# Designing a minibinder for an arrestin-like domain

How can one small protein satisfy greasy side chains, charged groups and exposed backbone at once? This site on the arrestin-like N-terminal domain-containing protein from Thermogutta sp. presents all three, and any polar group that loses its water needs a new partner. All structures and binding effects described here are computed, not measured.

Target sequence: MEPTILVRLDSPRTTFQPGETLSGEFRLEGATREQLRAVELSVLWYTDGKGDQDLHVRHFERWAPETGDVIIPGRAFRFSTVLPKSPLSYDGLILRIRWCLRLRVFLKEGGEVHEEIPFRLGRTAPARVKLA

Starting binder: GDDDEEIEFIFKDDDDDEDIVVRIYFSKDDEEDIYVIVINLFDKDDEEDDDKESIIMEFPIEDEEDAKRILRYAARNAKDLAEDYKELKKERQ

Co-folded model of the target and the binder:
């Protein structure tokens, strides 16, 4: 049985302004405490386009029983971070900058489950294109 | 500033005689305390034409590490960006 990650943002919005707080909660269903090796929460941006992707994690939290953290399936866990001012989301023709909240759950027997919540940081004008 | 940098790639295509320039600027704006990356793609034959077809992407970035990552991405993938530019030009013809 594979666990399910349930994520709920405090705000129903999908667009956040630079410097705004991104907050919410997550919970794990369908798993026992003994099955879990670690849970990671990341707020990050990445490039989306041709070629190798690049990314940068701007907020990171990790819970692991091995380090004394308590992971209780079914219980809601809170998170909150102040979003940086840049890079803004960018929806260009050739290159895009995308933001997301990512949850990863690692299992002791191996493997992982993940969930990704995309969001926009600010408003970005499209790339200027001058094509005849 | 003294951190300013300009990188240029020219990708030659023996088959269709369309050389694509990928020009990347990296600079620090001391007044705003931000970094600016500009990626400009254009046909080399059109370089002196102010009305040339081009794609210009501009990224004002607060965090130095983020700025360096965007710069490295653009430089590392310049050939692929040039190929995408060529494909966009063909679609418009």
């Amino acid at each position: 049985m594979e666990p399910t990650i349930l994520v709920r943002l405090d705000s129903p919005r999908t667009t956040f302004q630079p410097g705004e707080t991104l907050s919410g909660e997550f919970r794990l269903e369908g798993a026992t405490r003994e099955q879990l090796r670690a849970v990671e929460l990341s707020v990050l941006w990445y490039t989306d386009g041709k070629g190798d992707q690049d990314l940068h994690v701007r907020h990171f939290e990790r819970w692991a029983p091995e380090t004394g953290d308590v992971i209780i399936p079914g219980r809601a866990f809170r998170f909150s971070t102040v979003l940086p001012k840049s890079p803004l989301s960018y929806d260009g023709l050739i290159l895009r900058i995308r933001w997301c909240l990512r949850l990863r759950v690692f299992l002791k027997e191996g493997g992982e489950v993940h969930e990704e919540i995309p969001f926009r940081l600010g408003r970005t004008a499209p790339a200027r294109v001058k094509l005849a | 500033g003294d951190d300013d940098e300009e990188i240029e790639f020219i990708f030659k295509d023996d088959d269709d005689d369309e050389d694509i320039v990928v020009r990347i600027y990296f600079s620090k704006d001391d007044e705003e305390d931000i970094y600016v990356i500009v990626i400009n793609l254009f046909d080399k034959d059109d370089e002196e034409d102010d009305d040339k077809e081009s794609i210009i992407m501009e990224f004002p970035i607060e965090d130095e590490e983020d700025a360096k990552r965007i710069l490295r991405y653009a430089a590392r993938n310049a050939k692929d960006l040039a190929e995408d530019y060529k494909e966009l030009k063909k679609e418009r013809q």

Mutations are always in the binder, and each variant is built on and compared with the current lead.

## E53D+Y73L

Q: Loop residue E53 touches target K130, L131 and A132. Y73, in helix 1, lies against target T47, D52, D54 and L95 and hydrogen-bonds to the K50 backbone. What if both shrink?

A: The variant scores far below the start. No reliable pose emerges, so contacts cannot explain why.

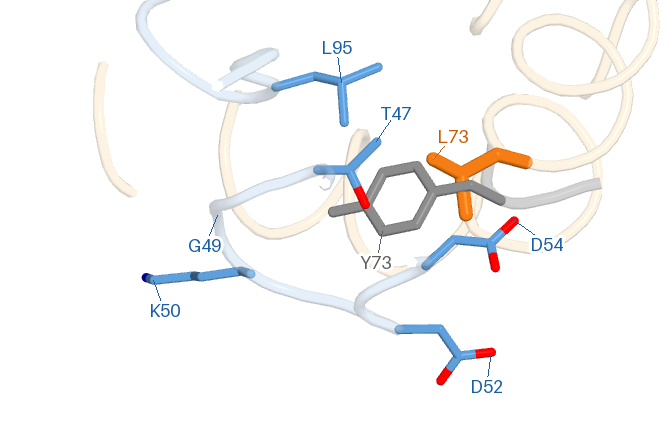
Y73L near target T47, D52, D54 and L95, with the old side chain gray, the new orange and target residues blue. Here and below, any dashes link polar atoms that lie close in one sampled model; the text goes by what most predictions agree on, which may be fewer bonds.

## R69Q+E83L

Q: On the helix, R69 touches target W45 and H56 and pairs with D54, while E83 pairs with target K50. What does removing both charges do?

A: A weaker binder is expected. Q69 reaches only target H56 and L83 has no steady partner, suggesting that the lost salt bridges matter.

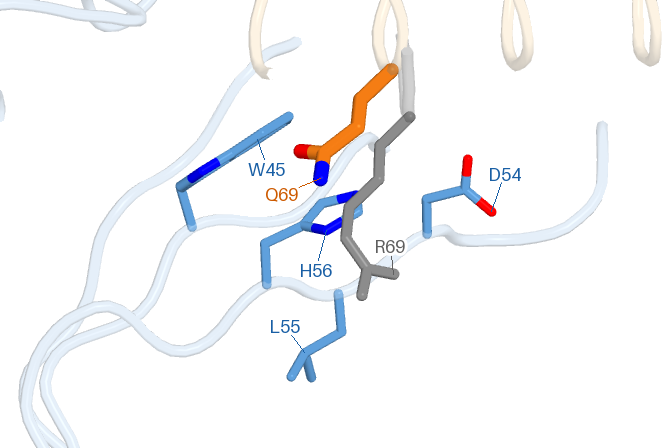
R69Q beside target W45, D54 and H56.

## F59L+L81Y

Q: F59, on strand 4, meets target Y90, L95 and I97, and helix residue L81 meets target I94. What if one loses a ring and the other gains one?

A: This variant scores above the start and becomes the current lead. L59 keeps target Y90, Y81 keeps I94, and binder D63 and D66 gain hydrogen bonds to target S86, perhaps reflecting better seating.

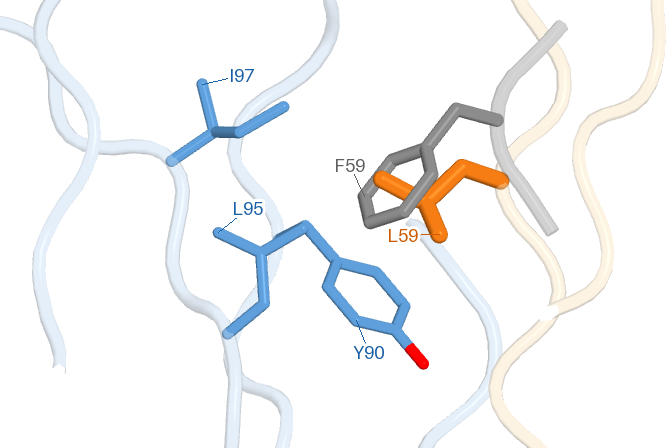
F59L with target Y90, L95 and I97.

## S54N+I70L

Q: Strand 4 residue S54 pairs backbones with target K130, and helix residue I70 rests on target W45. How do these modest mutations fare?

A: They are predicted to be harmful. The pairing survives and L70 adds target I97, but binder Y73 leaves target L95, a possible cost.

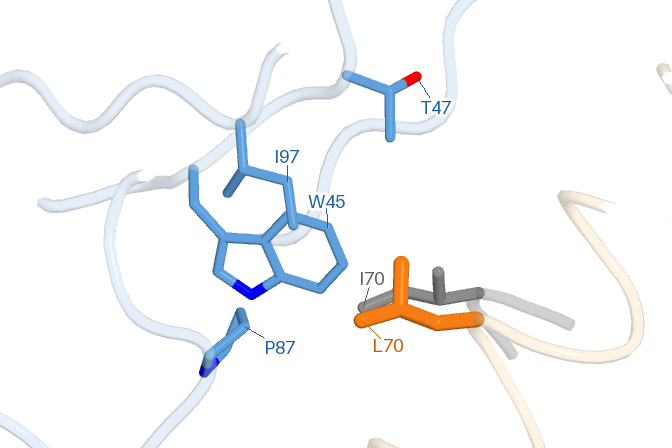
I70L near target W45 and I97.

## E62P+L88I

Q: Loop residue E62 touches target K85, and helix residue L88 touches target I94. What do proline and isoleucine bring?

A: Superior by the score, this becomes the current lead. P62 adds target S86 and L88, while I88 adds target L93. Wider packing or a stiffer loop may contribute.

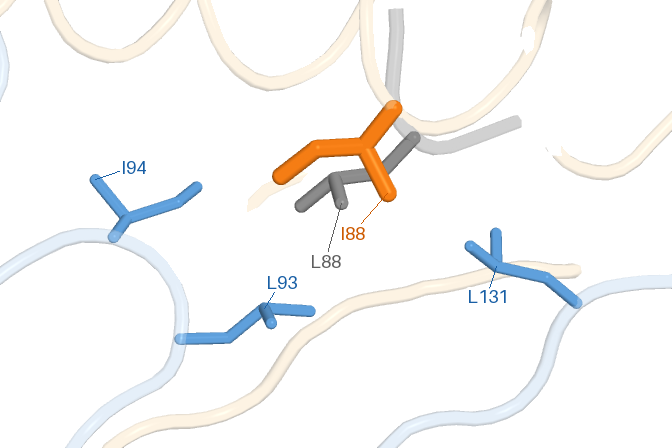
L88I beside target L93, I94 and L131.

## M57D+Y81Q

Q: M57, on strand 4, lies against target Y90, I94 and L95, and Y81 against target I94. What if both become more polar?

A: The variant scores below the current lead. D57 bonds to the backbone of target L93 and I94 but abandons Y90 and L95, while Q81 retains I94. Lost packing may outweigh the new bonds.

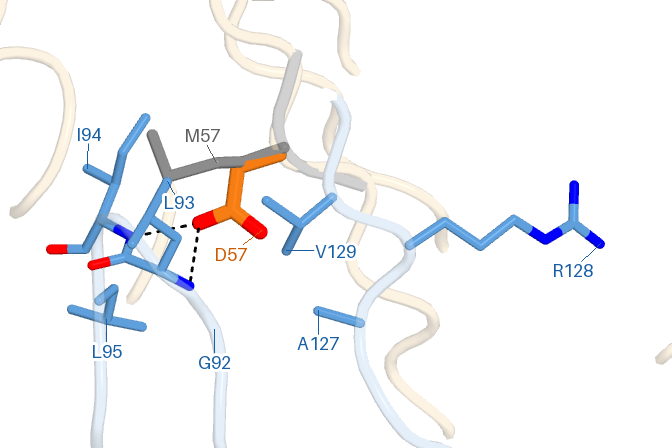
M57D near target G92, L93 and I94, with the old binder overlaid on the new pose.

## L41W+S54L

Q: L41, on strand 3, touches target I94, while S54 pairs with target K130. What does added bulk do?

A: A much weaker binder is expected. Both contacts persist, but binder E53 loses its bond to target A132, hinting at a disturbed loop.

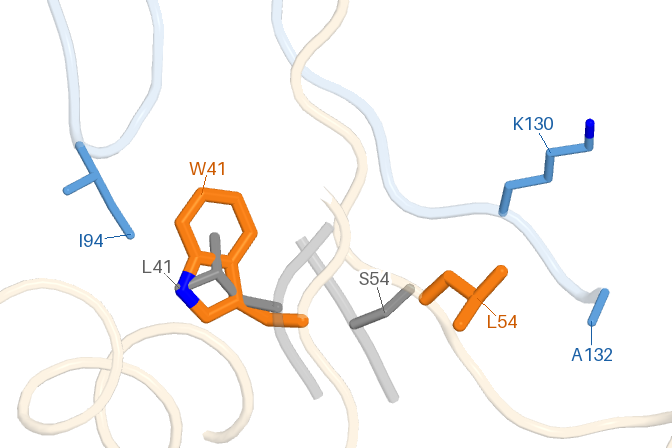
S54L and L41W with target I94, K130 and A132.

## S54Y+K89Y

Q: S54 bonds to target K130, and helix residue K89 leans on target L131. How do two tyrosines compare?

A: They are far inferior by the score. Y54 adds packing against target K130, but binder positions 85 and 89 release target L131, and E53 loses its A132 bond. The target's tail may be less well held.

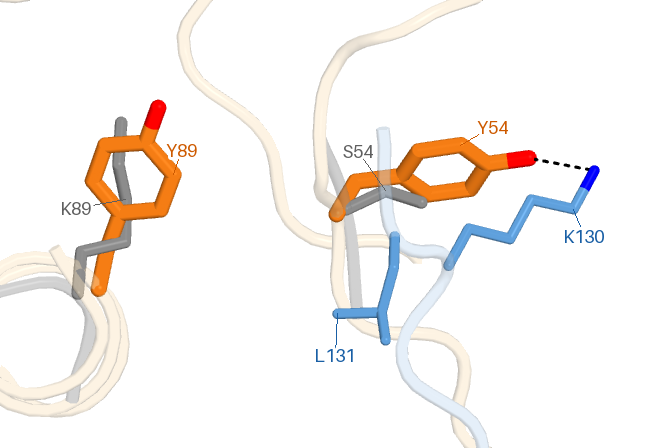
S54Y and K89Y beside target K130 and L131.

## I56T+M57E

Q: On strand 4, I56 pairs backbones with target R128, and M57 covers target Y90, I94 and L95. What happens with polar replacements?

A: They are predicted to be helpful and enter the current lead. T56 preserves the pairing. E57 hydrogen-bonds to target Y90 and the L93 and I94 backbone. Glutamate's length plausibly lets it satisfy backbone while still touching Y90, unlike aspartate, although T56 may contribute.

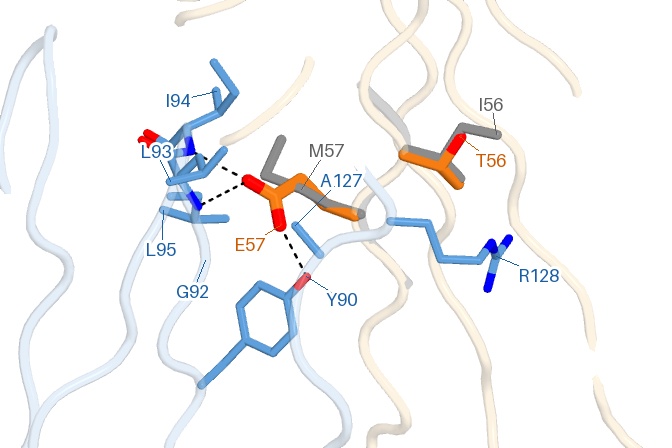
M57E and I56T with target Y90, L93, I94 and R128.

## L41Y+Y73H

Q: L41 touches target I94, while Y73 bonds to target T47 and D52 and touches D54 and L95. How do these aromatic mutations fare?

A: The variant is expected to be a stronger binder and becomes the current lead. Y41 keeps target I94, and H73 keeps the T47 bond while touching Q53 and D54. Binder E57 trades its bond to target Y90 for one to the L95 backbone. A compact polar ring may suit position 73, though neither mutation is tested alone.

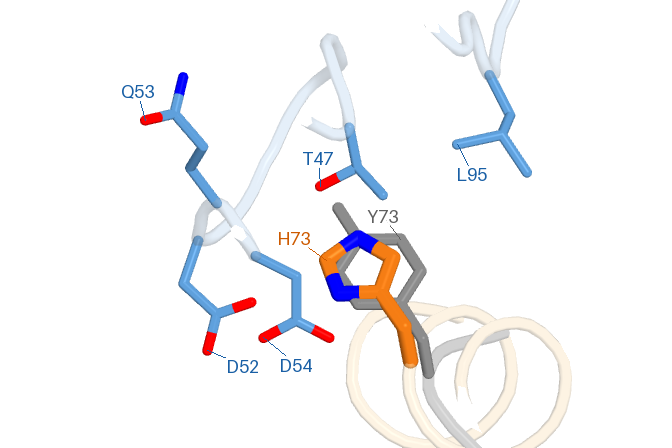
Y73H among target T47, Q53 and D54.

## S54D+I55V

Q: S54 pairs with target K130, and its strand neighbor I55 touches target I94 and L131. What do an acid and a smaller hydrophobe do?

A: The score is about level, so the current lead stays. D54 forms a salt bridge with target R128 and V55 touches L93, V129 and L131, while binder D50 loses its K130 bond. These changes may cancel.

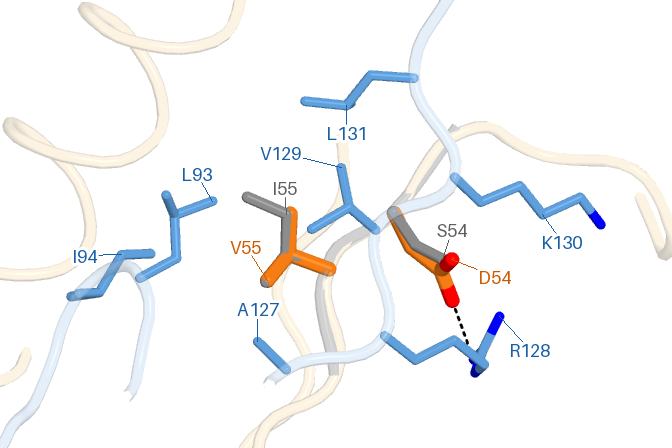
I55V and S54D near target R128, V129 and L131.

## E53D+E58M

Q: E53 touches target L131 and bonds to A132, while strand residue E58 bonds through its backbone to target Y90. Do these glutamates matter?

A: Replacing them is predicted to be harmless, but the current lead stands. All those contacts survive. This points to Y73L as the likelier problem in E53D+Y73L, although the background differs.

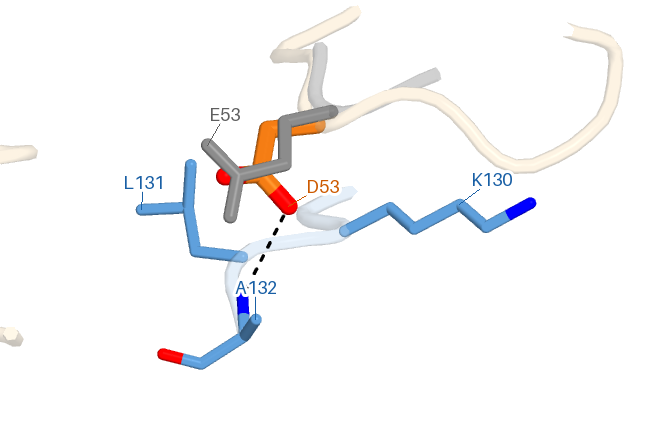
E53D beside target K130, L131 and A132.

## E57W+R92Q

Q: E57 bonds to the backbone of target L93, I94 and L95, while helix residue R92 grazes the target's tail. What follows when both become uncharged?

A: The variant scores far below the current lead. W57 packs broadly and Q92 touches target L131, but the backbone bonds vanish, probably the larger effect.

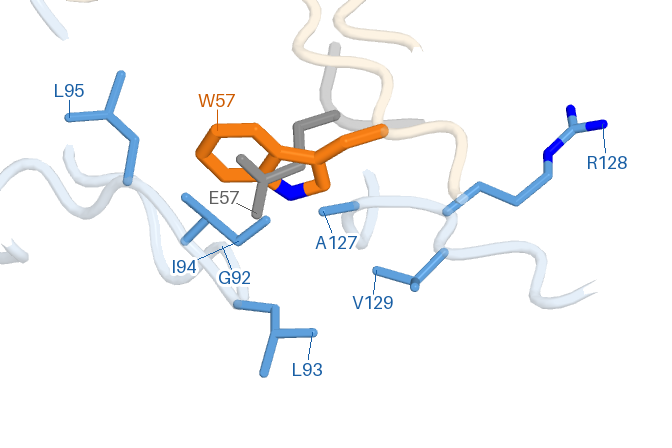
E57W against target G92, I94, L95 and A127.

## I55S+E57M

Q: I55 touches target I94 and L131, and E57 holds the target backbone around I94. What about serine alongside a restored methionine?

A: The pair is predicted to be very harmful. S55 makes only glancing contact, and M57 touches target Y90 and L95 without bonding to backbone. Both losses may count.

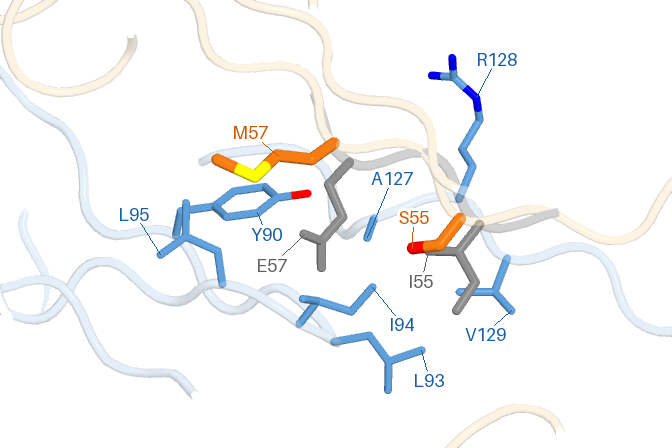
E57M and I55S near target Y90, I94 and L95.

## D51E+R76H

Q: Loop residue D51 skims target K130, and helix residue R76 pairs with target D52. What do a longer acid and a weaker base change?

A: Predicted binding is about the same, and the current lead remains. E51 gains a salt bridge to target K130 while H76 hydrogen-bonds to D52, perhaps an even trade.

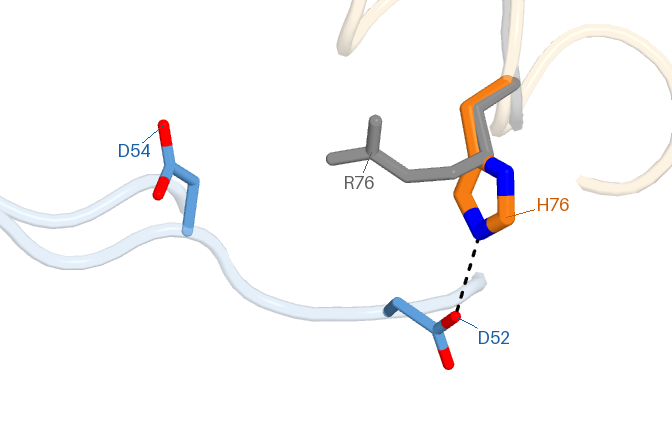
R76H with target D52 and D54.

## D51Y+I55Y

Q: D51 hardly reaches target K130, while I55 sits against target I94 and L131. What if both become tyrosine?

A: By the score, the variant is far inferior. Y51 has no stable partner. Y55 bonds to the target L93 backbone, but binder D50 and E53 lose their bonds to the target's tail, possibly through crowding.

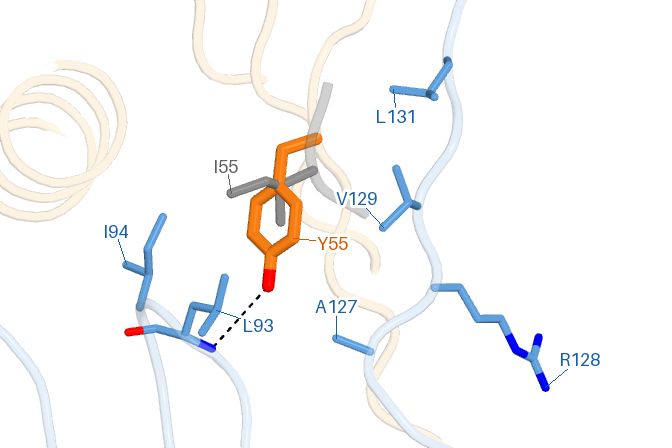
I55Y among target L93, I94, A127 and V129.

## K52M+E57L

Q: Loop residue K52 brushes target K130, and E57 bonds to the target backbone from L93 to L95. How do hydrophobic replacements fare?

A: They score below the current lead. M52 stays peripheral, and L57 touches target Y90 and A127. The missing backbone bonds again seem the likely cause.

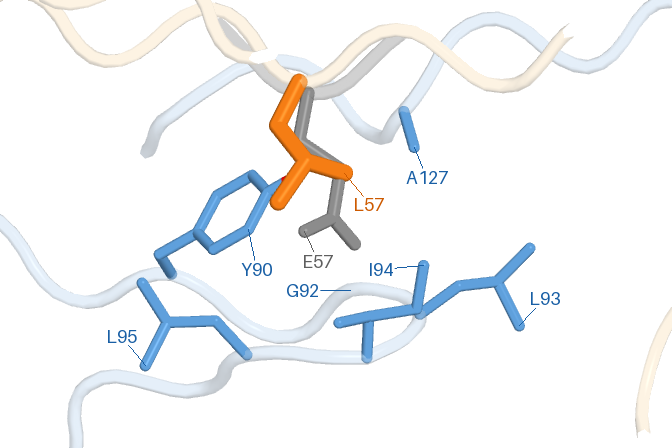
E57L near target Y90, I94 and A127.

## What this target wants

The best design carries L41Y+I56T+M57E+F59L+E62P+Y73H+L81Y+L88I. It scores far above the start, with a confidently predicted interface.

Final binder: GDDDEEIEFIFKDDDDDEDIVVRIYFSKDDEEDIYVIVINYFDKDDEEDDDKESITEELPIPDEEDAKRILRHAARNAKDYAEDYKEIKKERQ

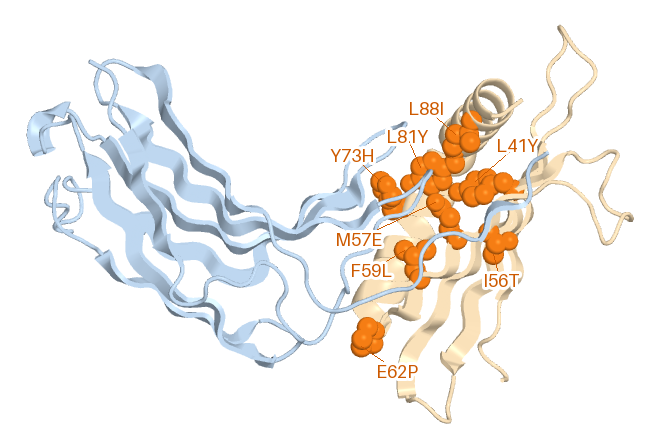
The final complex, with the target pale blue, the binder pale orange and mutated side chains as orange spheres.

The predictions favor a binder strand whose positions 54 and 56 pair with the backbone of target K130 and R128, with a small polar residue at 54 and isoleucine or valine at 55. At 57 they favor glutamate, which reaches the backbone of target L93, I94 and L95 despite its greasy surroundings.

Around that strand, they favor hydrophobic packing by binder Y41, Y81 and I88 on target I94, L59 on target Y90, and P62 on the target's K85 loop. Along the helix, they favor polar partners: binder R69 by target W45 and H56, H73 by target T47, and E83 by target K50.

Because mutations come in pairs, individual preferences remain inferences. With that caution, the predictions favor avoiding bulk at binder position 54, serine or tyrosine at 55, hydrophobes or aspartate at 57, leucine at 73, and the joint loss of charge at 69 and 83.